# Substitutions in an antibody Fv against a DUF1659 protein

The target, a DUF1659 domain-containing protein from Bacillota: MAVIATPVEATLQIVVQTGTGDNGRPITRTRSFRNLKTSAPDADVMEVAKALAGLQNYPVDSFRKVVEIELTEQ

The starting antibody Fv: VH: QITLKESGPTLVKPTQTLTLTCTVSGFLVKNDYIHWIRQPPGKALEWLGVITPKGETRYNAAFMSRLTITKDNSKNQVVLTMNNMDPVDTATYYCARVDFPIVALIYWGQGTLVTVSS VL: DIQMTQSPSSLSASVGDRVTITCKASQDVFGFLAWYQQKPGKAPKLLIYDASNRATGVPDRFSGSGYGTDFTFTISSLQPEDIATYFCQQDYTKTLTFGQGTKLEIK

Here is the predicted structure of the unmutated complex.
């Protein structure tokens, strides 16, 4: 019995640094871009992510892709 | 307790330069982004600009030709300078900190009304 | 610059009423929209960030929804202390822009 994993949603997250805490640790905010195509190659996603990061005032801490996967049995 | 307070002249004549100081406590300007926003009487808020922890600035294009934001980390102060003031620049001026991991702690100063008239 | 247009410009409602205010962006701002409350003579107070998240300490009666260009702010049961002007703000781009505000009064 095979289990099929199907990506059903993807979200691009751009984590940006909005300040520095009292202990010197960065304070971050996650900027989420929903409705990312699940079939988009990661290289293309990263290129878009860098362009989107350039549209706002805060430096990037990290880029993330969150994928929701539906499991079904055959 | 995190506070921001705007100080400076409340009356400026046309063509003069406005200088406002934002004095903060409870956090360090060297660590955070400080924004300047204004609100003309009865009108929408207008974002003026921001200064980064590293001292870099970004300005609203509508004001950038006459707007300067600087800071003094040792005094924990941020300074707004706006040249060539006009009566349409009459507004309440605010400094604000935006901290998105704990967005509920976005802090605004009380604001200072600046009137530009002869 | 991204224009933020609120509707209505003002409204009057009774205590306990459900109040809805809308905000329309001139272009896609994704979910990067905040709602503020401003009482007369006071600085704005953040209520909602990222379209739908309540700021810390904000009562449950305040909520927001939307994505892209069309956003809704709701007070589920209006209280006397909710008399204020409410406005939206986008932070998708470097230049932050604000809606013109909605003045809320109690009947």
């Amino acid at each position: 019995m095979a289990v099929i994993a199907t990506p059903v949603e993807a979200t691009l997250q751009i984590v940006v640094q909005t300040g520095t805490g009292d202990n010197g640790r960065p304070i971050t905010r996650t900027r989420s871009f929903r409705n990312l195509k699940t079939s988009a190659p990661d290289a293309d996603v990263m290129e878009v992510a860098k362009a989107l990061a350039g549209l706002q005032n805060y430096p990037v801490d990290s880029f993330r892709k969150v994928v929701e996967i539906e499991l079904t049995e055959q | 307790q995190i506070t921001l307070k705007e100080s400076g002249p409340t009356l400026v004549k046309p063509t003069q330069t406005l200088t406002l100081t934002c004095t903060v406590s409870g956090f360090l300007v060297k660590n955070d982004y400080i924004h300047w926003i204004r609100q003309p009487p009865g009108k929408a808020l207008e974002w003026l600009g921001v200064i980064t922890p590293k001292g870099e600035t970004r300005y609203n294009a509508a004001f950038m030709s006459r707007l300067t934001i600087t800071k003094d980390n040792s005094k924990n102060q941020v300074v707004l300078t706006m040249n060539n003031m006009d009566p349409v620049d009459t507004a309440t001026y605010y400094c604000a900190r935006v901290d998105f991991p704990i967005v509920a702690l976005i802090y605004w100063g009380q604001g200072t009304l600046v009137t530009v008239s002869s | 610059d991204i224009q933020m247009t609120q509707s209505p410009s003002s409204l009057s409602a009774s205590v306990g009423d459900r109040v809805t205010i809308t905000c329309k962006a001139s272009q896609d701002v994704f979910g990067f929209l905040a709602w503020y409350q401003q009482k007369p003579g006071k600085a704005p107070k953040l209520l909602i960030y990222d379209a739908s998240n309540r700021a810390t300490g904000v009562p449950d009666r305040f909520s927001g929804s939307g994505y892209g260009t069309d956003f809704t702010f709701t007070i589920s049961s209006l209280q006397p202390e909710d008399i204020a002007t409410y406005f939206c703000q986008q932070d998708y781009t470097k230049t932050l822009t604000f809606g013109q505000g909605t003045k809320l009064e109690i009947k």

The site spans target strands carrying T18, T20, I27, R29, R31 and F33, helical residues L52 and L55, and a loop bearing N57 and Y58. Binder residues take the prefix H: (heavy) or L: (light), target residues take none, and numbering is sequential along each chain. All structures and binding effects here are computed predictions, not experimental findings.

Each round is compared with the reference, the best design so far, which is initially the starting Fv.

## H:V103→I

Does the H:V103→I variant still hold onto the target as well as before? Yes, it is predicted to hold about as well.

In CDR-H3, valine has no steady contact, whereas the longer isoleucine reaches T18, R29, R31 and Y58. The added packing brings no evident benefit, so valine stays.

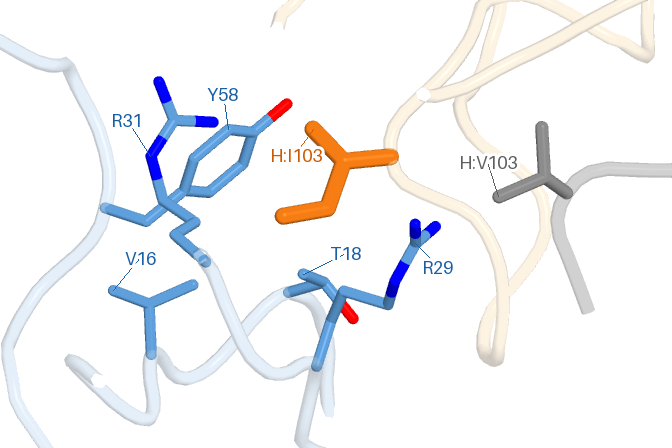
H:V103→I near T18, R29, R31 and Y58, with the old side chain gray, the new one orange and target residues blue. These views use one predicted model apiece and draw its polar contacts as dashes; the text follows the consensus of the predictions, so the two can differ.

## H:Y33→V / L:D91→E

Is H:Y33→V / L:D91→E bad news for binding? Yes, predicted binding suffers.

In the reference, H:Y33 of CDR-H1 rests against Y58, and L:D91 of CDR-L3 makes a backbone hydrogen bond to R31. The variant cannot be placed reliably. Lost aromatic packing is a plausible cause, though the longer acid may contribute.

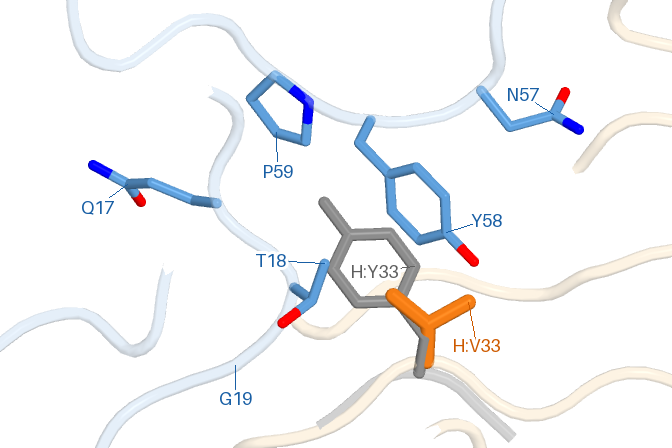
H:Y33→V beside T18, N57 and Y58.

## L:D50→Q

Which binds more tightly, the L:D50→Q variant or the reference? The reference is predicted to.

L:D50 in CDR-L2 forms a salt bridge with R29. Neutral glutamine cannot replace that charge pairing, and the variant's position on the target is uncertain, suggesting that the acid matters.

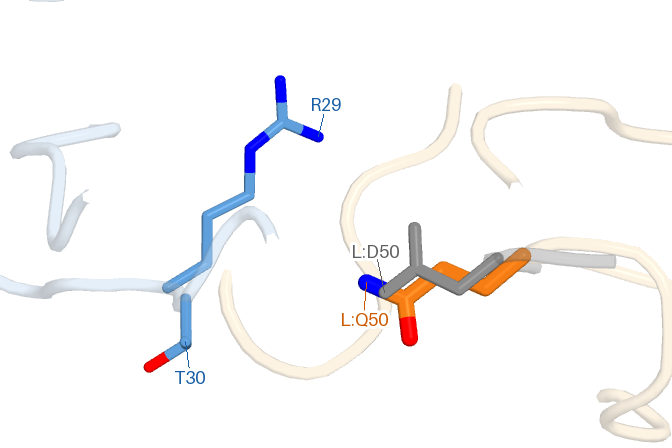
L:D50→Q beside R29 and T30.

## H:N31→Q / H:V98→L

Does H:N31→Q / H:V98→L make a better or a worse binder? Neither; modelled binding stays comparable.

Glutamine in CDR-H1 keeps asparagine's packing against T20 and adds backbone hydrogen bonding. In CDR-H3, valine grazes T18 and Y58, leucine only Y58, and H:L105 now meets I27. The new contacts yield no clear gain, and neither substitution is kept.

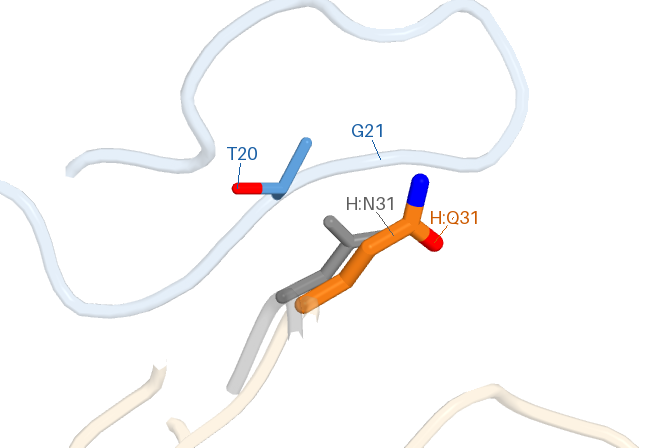
H:N31→Q beside T20 and G21.

## H:Y33→N / L:F30→I

Would ordering H:Y33→N / L:F30→I give a better binder? No, the prediction is a far worse one.

The substitutions remove the heavy-chain ring against Y58 and the CDR-L1 ring against F33, and no dependable complex emerges. Smaller side chains probably cover these aromatic partners poorly, but their effects cannot be separated.

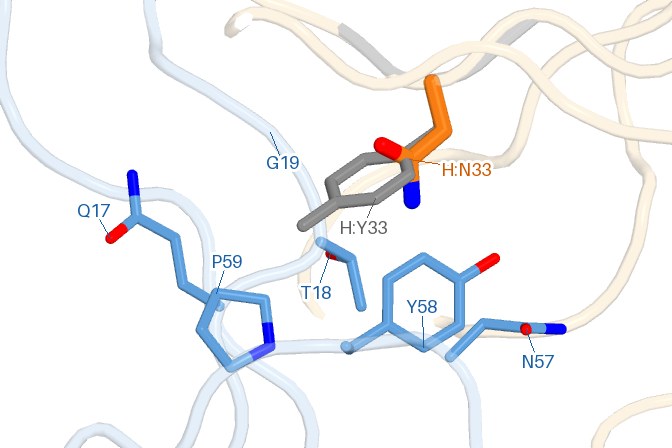
H:Y33→N near T18, N57 and Y58.

## L:F30→V / L:D91→Y

Does L:F30→V / L:D91→Y weaken or strengthen association with the target? It greatly weakens the computed association.

The original residues pack against F33 and hydrogen-bond to R31, respectively; the new contacts are unknown because the placement is unreliable. Valine offers less surface and tyrosine puts uncharged bulk beside an arginine, so either could be responsible.

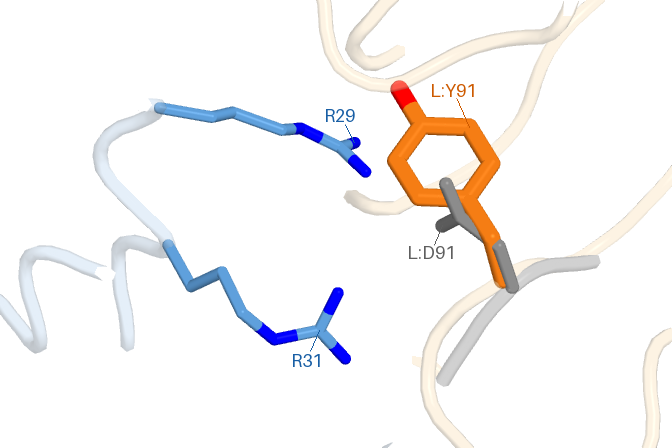
L:D91→Y near R29 and R31.

## H:V98→L

Does the H:V98→L variant hold on as well as the reference? Yes, just about as well in the prediction.

Valine's marginal contacts with T18 and Y58 give way to a backbone hydrogen bond to Y58, while H:P101 settles against R29 and H:L105 against I27. CDR-H3 seems to accommodate leucine without profiting from it, so the reference stands.

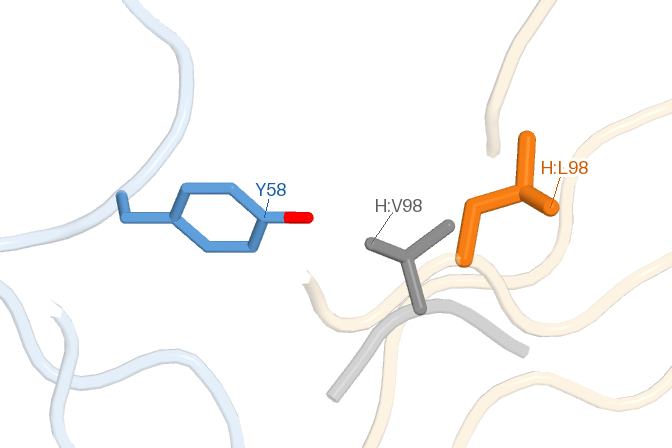
H:V98→L beside Y58.

## L:Y92→R

Is L:Y92→R bad news for binding? Yes, binding is expected to suffer.

This CDR-L3 tyrosine lies against F33, L52 and L55 and makes a backbone hydrogen bond to R31. Arginine yields no trustworthy arrangement, probably because its charge is ill suited to that hydrophobic patch.

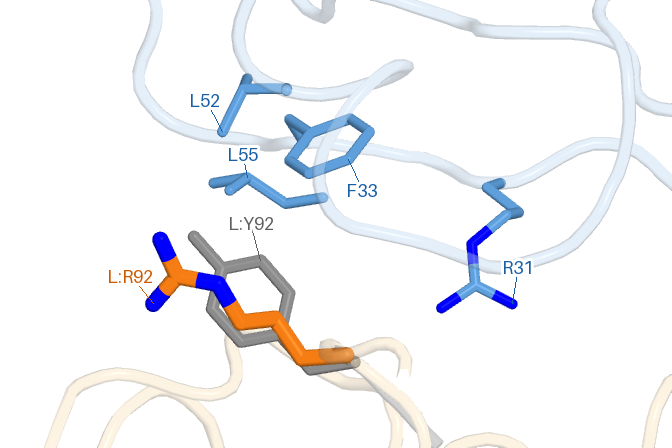
L:Y92→R among R31, F33, L52 and L55.

## H:D32→H / H:F100→D

Compare H:D32→H / H:F100→D with the reference: which binds more tightly? The variant is predicted to, and it becomes the reference.

In CDR-H3, phenylalanine against T18 gives way to aspartate against I27. In CDR-H1, H:D32 skims T18, G19 and T20, and histidine likewise only brushes T20 and I27. Shedding the bulky phenylalanine may help the loop settle, but neither substitution can claim the gain alone.

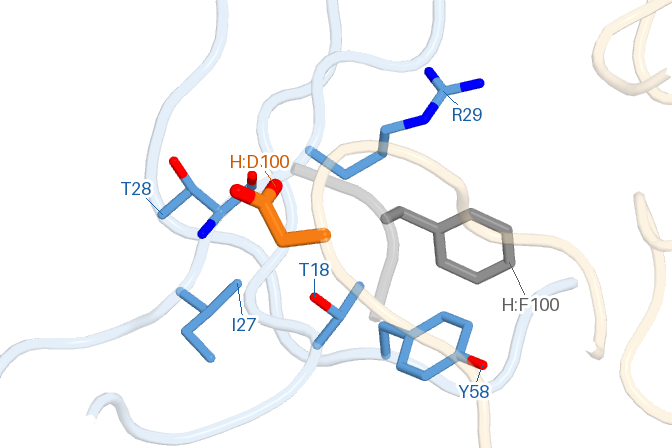
H:F100→D near T18, I27 and R29.

## H:V98→I / L:D50→Q

Does H:V98→I / L:D50→Q turn this into a better or a worse binder? A worse one, by prediction.

Isoleucine turns glancing contacts with T18 and Y58 into packing, and H:N31 gains a hydrogen bond to D22. Glutamine, however, loses the R29 salt bridge and merely grazes T30. Since L:D50→Q also hurts alone, it is the likelier cause.

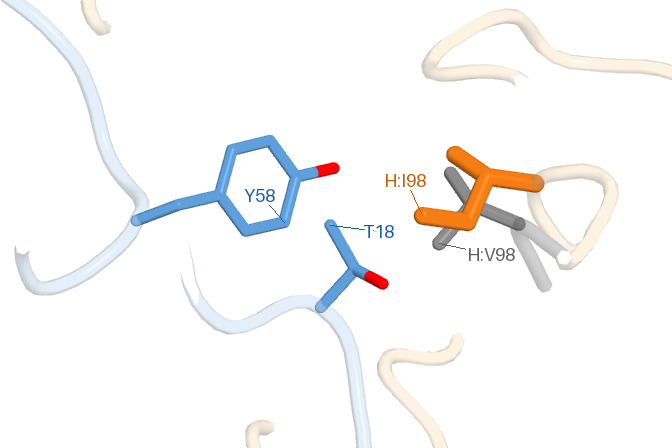
H:V98→I beside T18 and Y58.

## H:R58→H / L:Y92→L

Would ordering H:R58→H / L:Y92→L improve on the current binder? Yes, predicted binding improves, and both substitutions carry forward.

Histidine in CDR-H2 packs against N57 as arginine does. Leucine keeps L55, gives up F33 and L52, and makes a backbone hydrogen bond to R31. Backbone hydrogen bonds from H:P101 to R29 and L:K94 to N57 disappear. These contacts do not readily explain the gain.

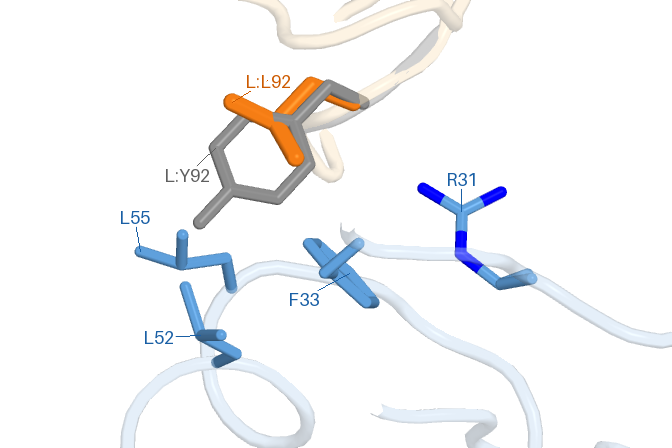
L:Y92→L among R31, F33, L52 and L55.

## H:V98→T / L:F32→L

Does H:V98→T / L:F32→L weaken or strengthen the association? It weakens it in the model.

Threonine, like valine, scarcely reaches Y58. Leucine in CDR-L1 retains phenylalanine's partners, R31 and F33, and L:K94 regains its bond to N57. No lost contact explains the result, though a flat ring may fit against arginine and phenylalanine better than a branched chain.

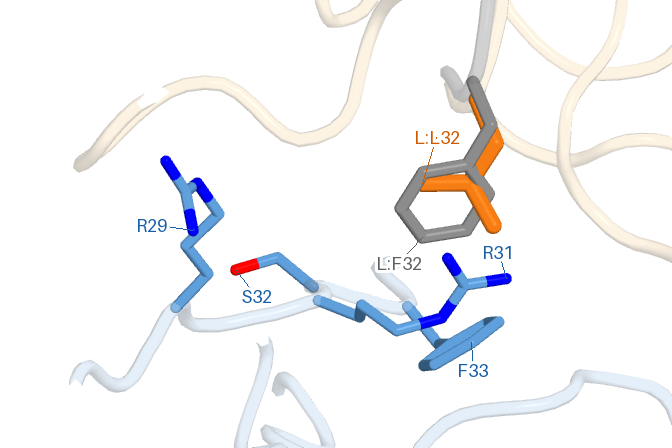
L:F32→L beside R31 and F33.

## L:F30→Y / L:F32→T

Does the L:F30→Y / L:F32→T variant still hold on as well? No, its predicted hold is far weaker.

Tyrosine preserves packing with F33 and L52, but threonine hardly reaches R31 and F33, making that lost ring the main suspect. L:L92 also loses its R31 bond and L:K94 its L55 packing. Gains elsewhere, including a salt bridge from L:D91 to R31, do not compensate.

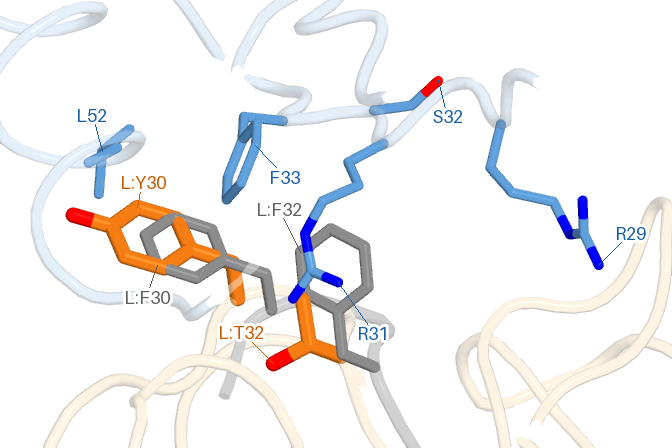
L:F30→Y / L:F32→T near R31, F33 and L52.

## H:P101→Q / L:F32→L

Is H:P101→Q / L:F32→L bad news for binding? Yes, computed binding falls.

In CDR-H3, proline only skims T28 and R29, while glutamine makes a backbone hydrogen bond to R29. Leucine keeps F33 but loses R31. Another decline with L:F32→L points toward the missing ring, without isolating it.

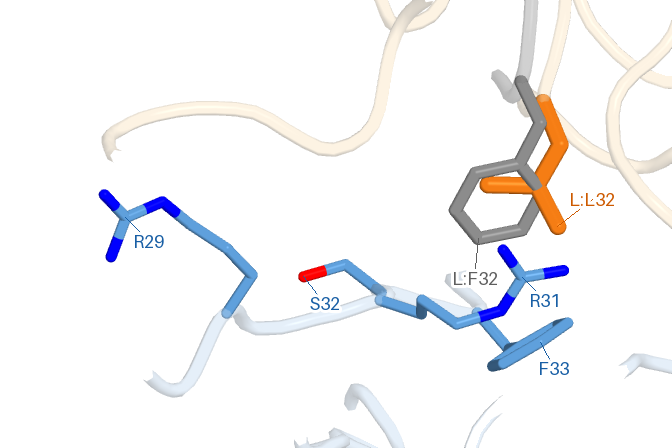
L:F32→L near R29, R31 and F33.

## H:D100→G

Which binds more tightly, the H:D100→G variant or the reference? The variant, according to the prediction, so it is the new reference.

Aspartate's packing against I27 is exchanged for a backbone hydrogen bond to T18. Glycine's small size and conformational freedom may let CDR-H3 approach the strand, which also fits the earlier gain when phenylalanine is removed.

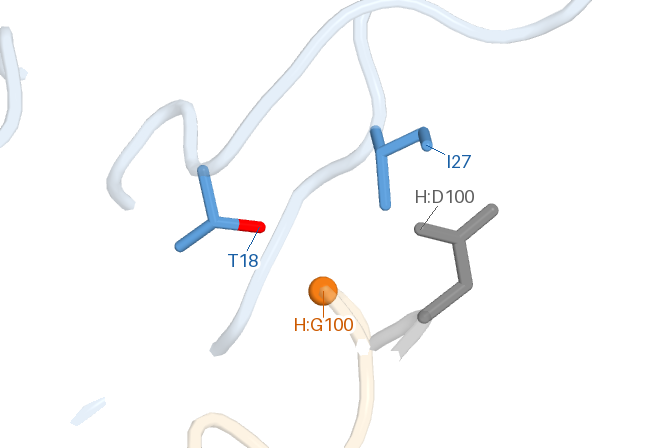
H:D100→G beside T18 and I27.

## H:V50→S / L:F32→W

Does H:V50→S / L:F32→W make the binder better or worse? Neither; it is predicted to stay comparable, and the reference is unchanged.

Serine in CDR-H2, like valine, only brushes N57. Tryptophan keeps R31 and F33 while trading R29 for S32. The L:D91 salt bridge moves from R29 to R31, and L:L92 loses its R31 bond. A larger aromatic appears acceptable here.

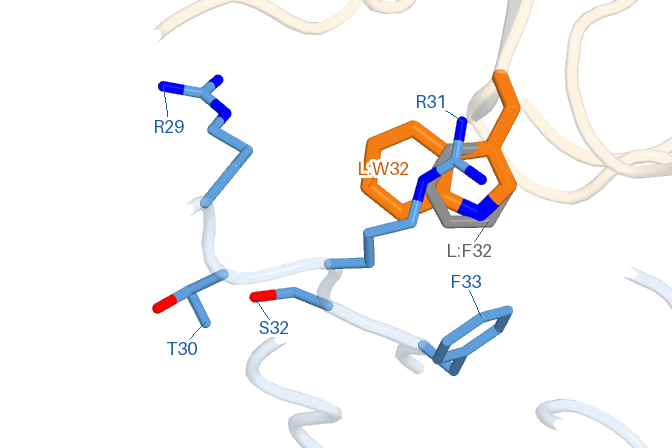
L:F32→W beside R31, S32 and F33.

## H:N31→L / L:F32→A

Would ordering H:N31→L / L:F32→A give a better binder? No, a far worse one is expected.

Leucine preserves both the packing and the backbone-to-backbone hydrogen bond with T20. Alanine abandons phenylalanine's packing across R29, R31 and F33, leaving only a faint touch on R31. That loss probably dominates, despite new contacts elsewhere.

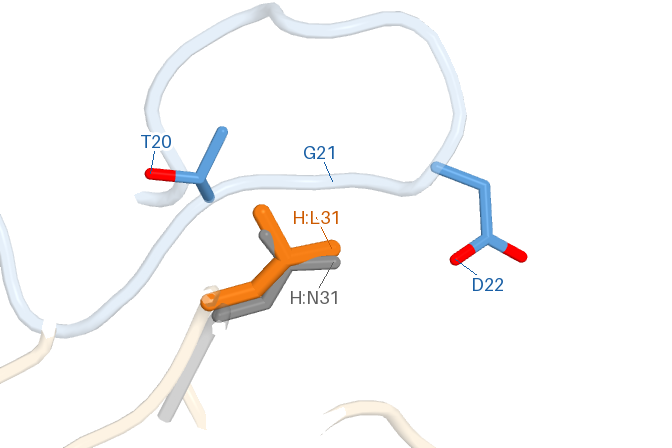
H:N31→L beside T20, G21 and D22.

## L:L92→F

Does L:L92→F weaken or strengthen the association? It strengthens the predicted association and is kept.

Phenylalanine retains L55 and adds F33, although leucine's backbone hydrogen bond to R31 goes. H:P101 gains a backbone hydrogen bond to R29, and the L:D91 salt bridge shifts from R29 to R31. A nonpolar ring plausibly fills this patch better than leucine, without tyrosine's hydroxyl or arginine's charge.

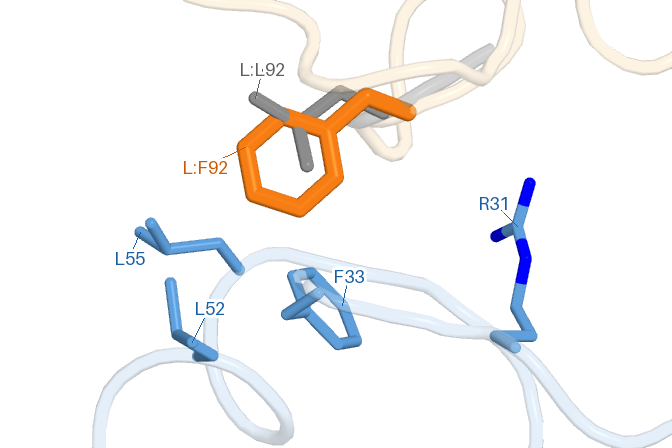
L:L92→F among R31, F33, L52 and L55.

## H:D32→H / H:R58→H / H:F100→G / L:Y92→F

The best design overall carries these substitutions and is predicted to bind far better than the start: VH: QITLKESGPTLVKPTQTLTLTCTVSGFLVKNHYIHWIRQPPGKALEWLGVITPKGETHYNAAFMSRLTITKDNSKNQVVLTMNNMDPVDTATYYCARVDGPIVALIYWGQGTLVTVSS VL: DIQMTQSPSSLSASVGDRVTITCKASQDVFGFLAWYQQKPGKAPKLLIYDASNRATGVPDRFSGSGYGTDFTFTISSLQPEDIATYFCQQDFTKTLTFGQGTKLEIK

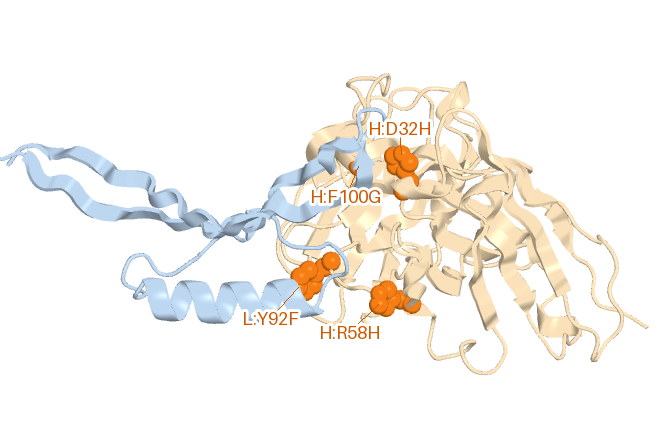
The final complex, with the target pale blue, the binder pale orange and side chains that differ from the start as orange spheres.

## What this target wants from a binder

The predictions favor light-chain rings over the surface formed by R31, F33, L52 and L55: L:F30, L:F92 and L:F32, where tryptophan also seems tolerated. They favor keeping the acids L:D50 and L:D91 opposite R29 and R31. Framework residue L:Y67 against R34 and L:K94 along L55 to N57 complete this side, though neither is varied.

On the heavy chain, they favor aromatic H:Y33 against Y58 and tiny H:G100 by T18. H:P101 and H:V103 add packing, while H:N31 bonds to T20 through its backbone.

The changes to avoid are neutralizing L:D50, putting arginine in place of L:F92, and replacing the rings of L:F32, L:F30 or H:Y33 with smaller side chains, although the evidence for those rings, as for L:D91, comes from paired substitutions. Extra contacts alone do not ensure better predicted binding.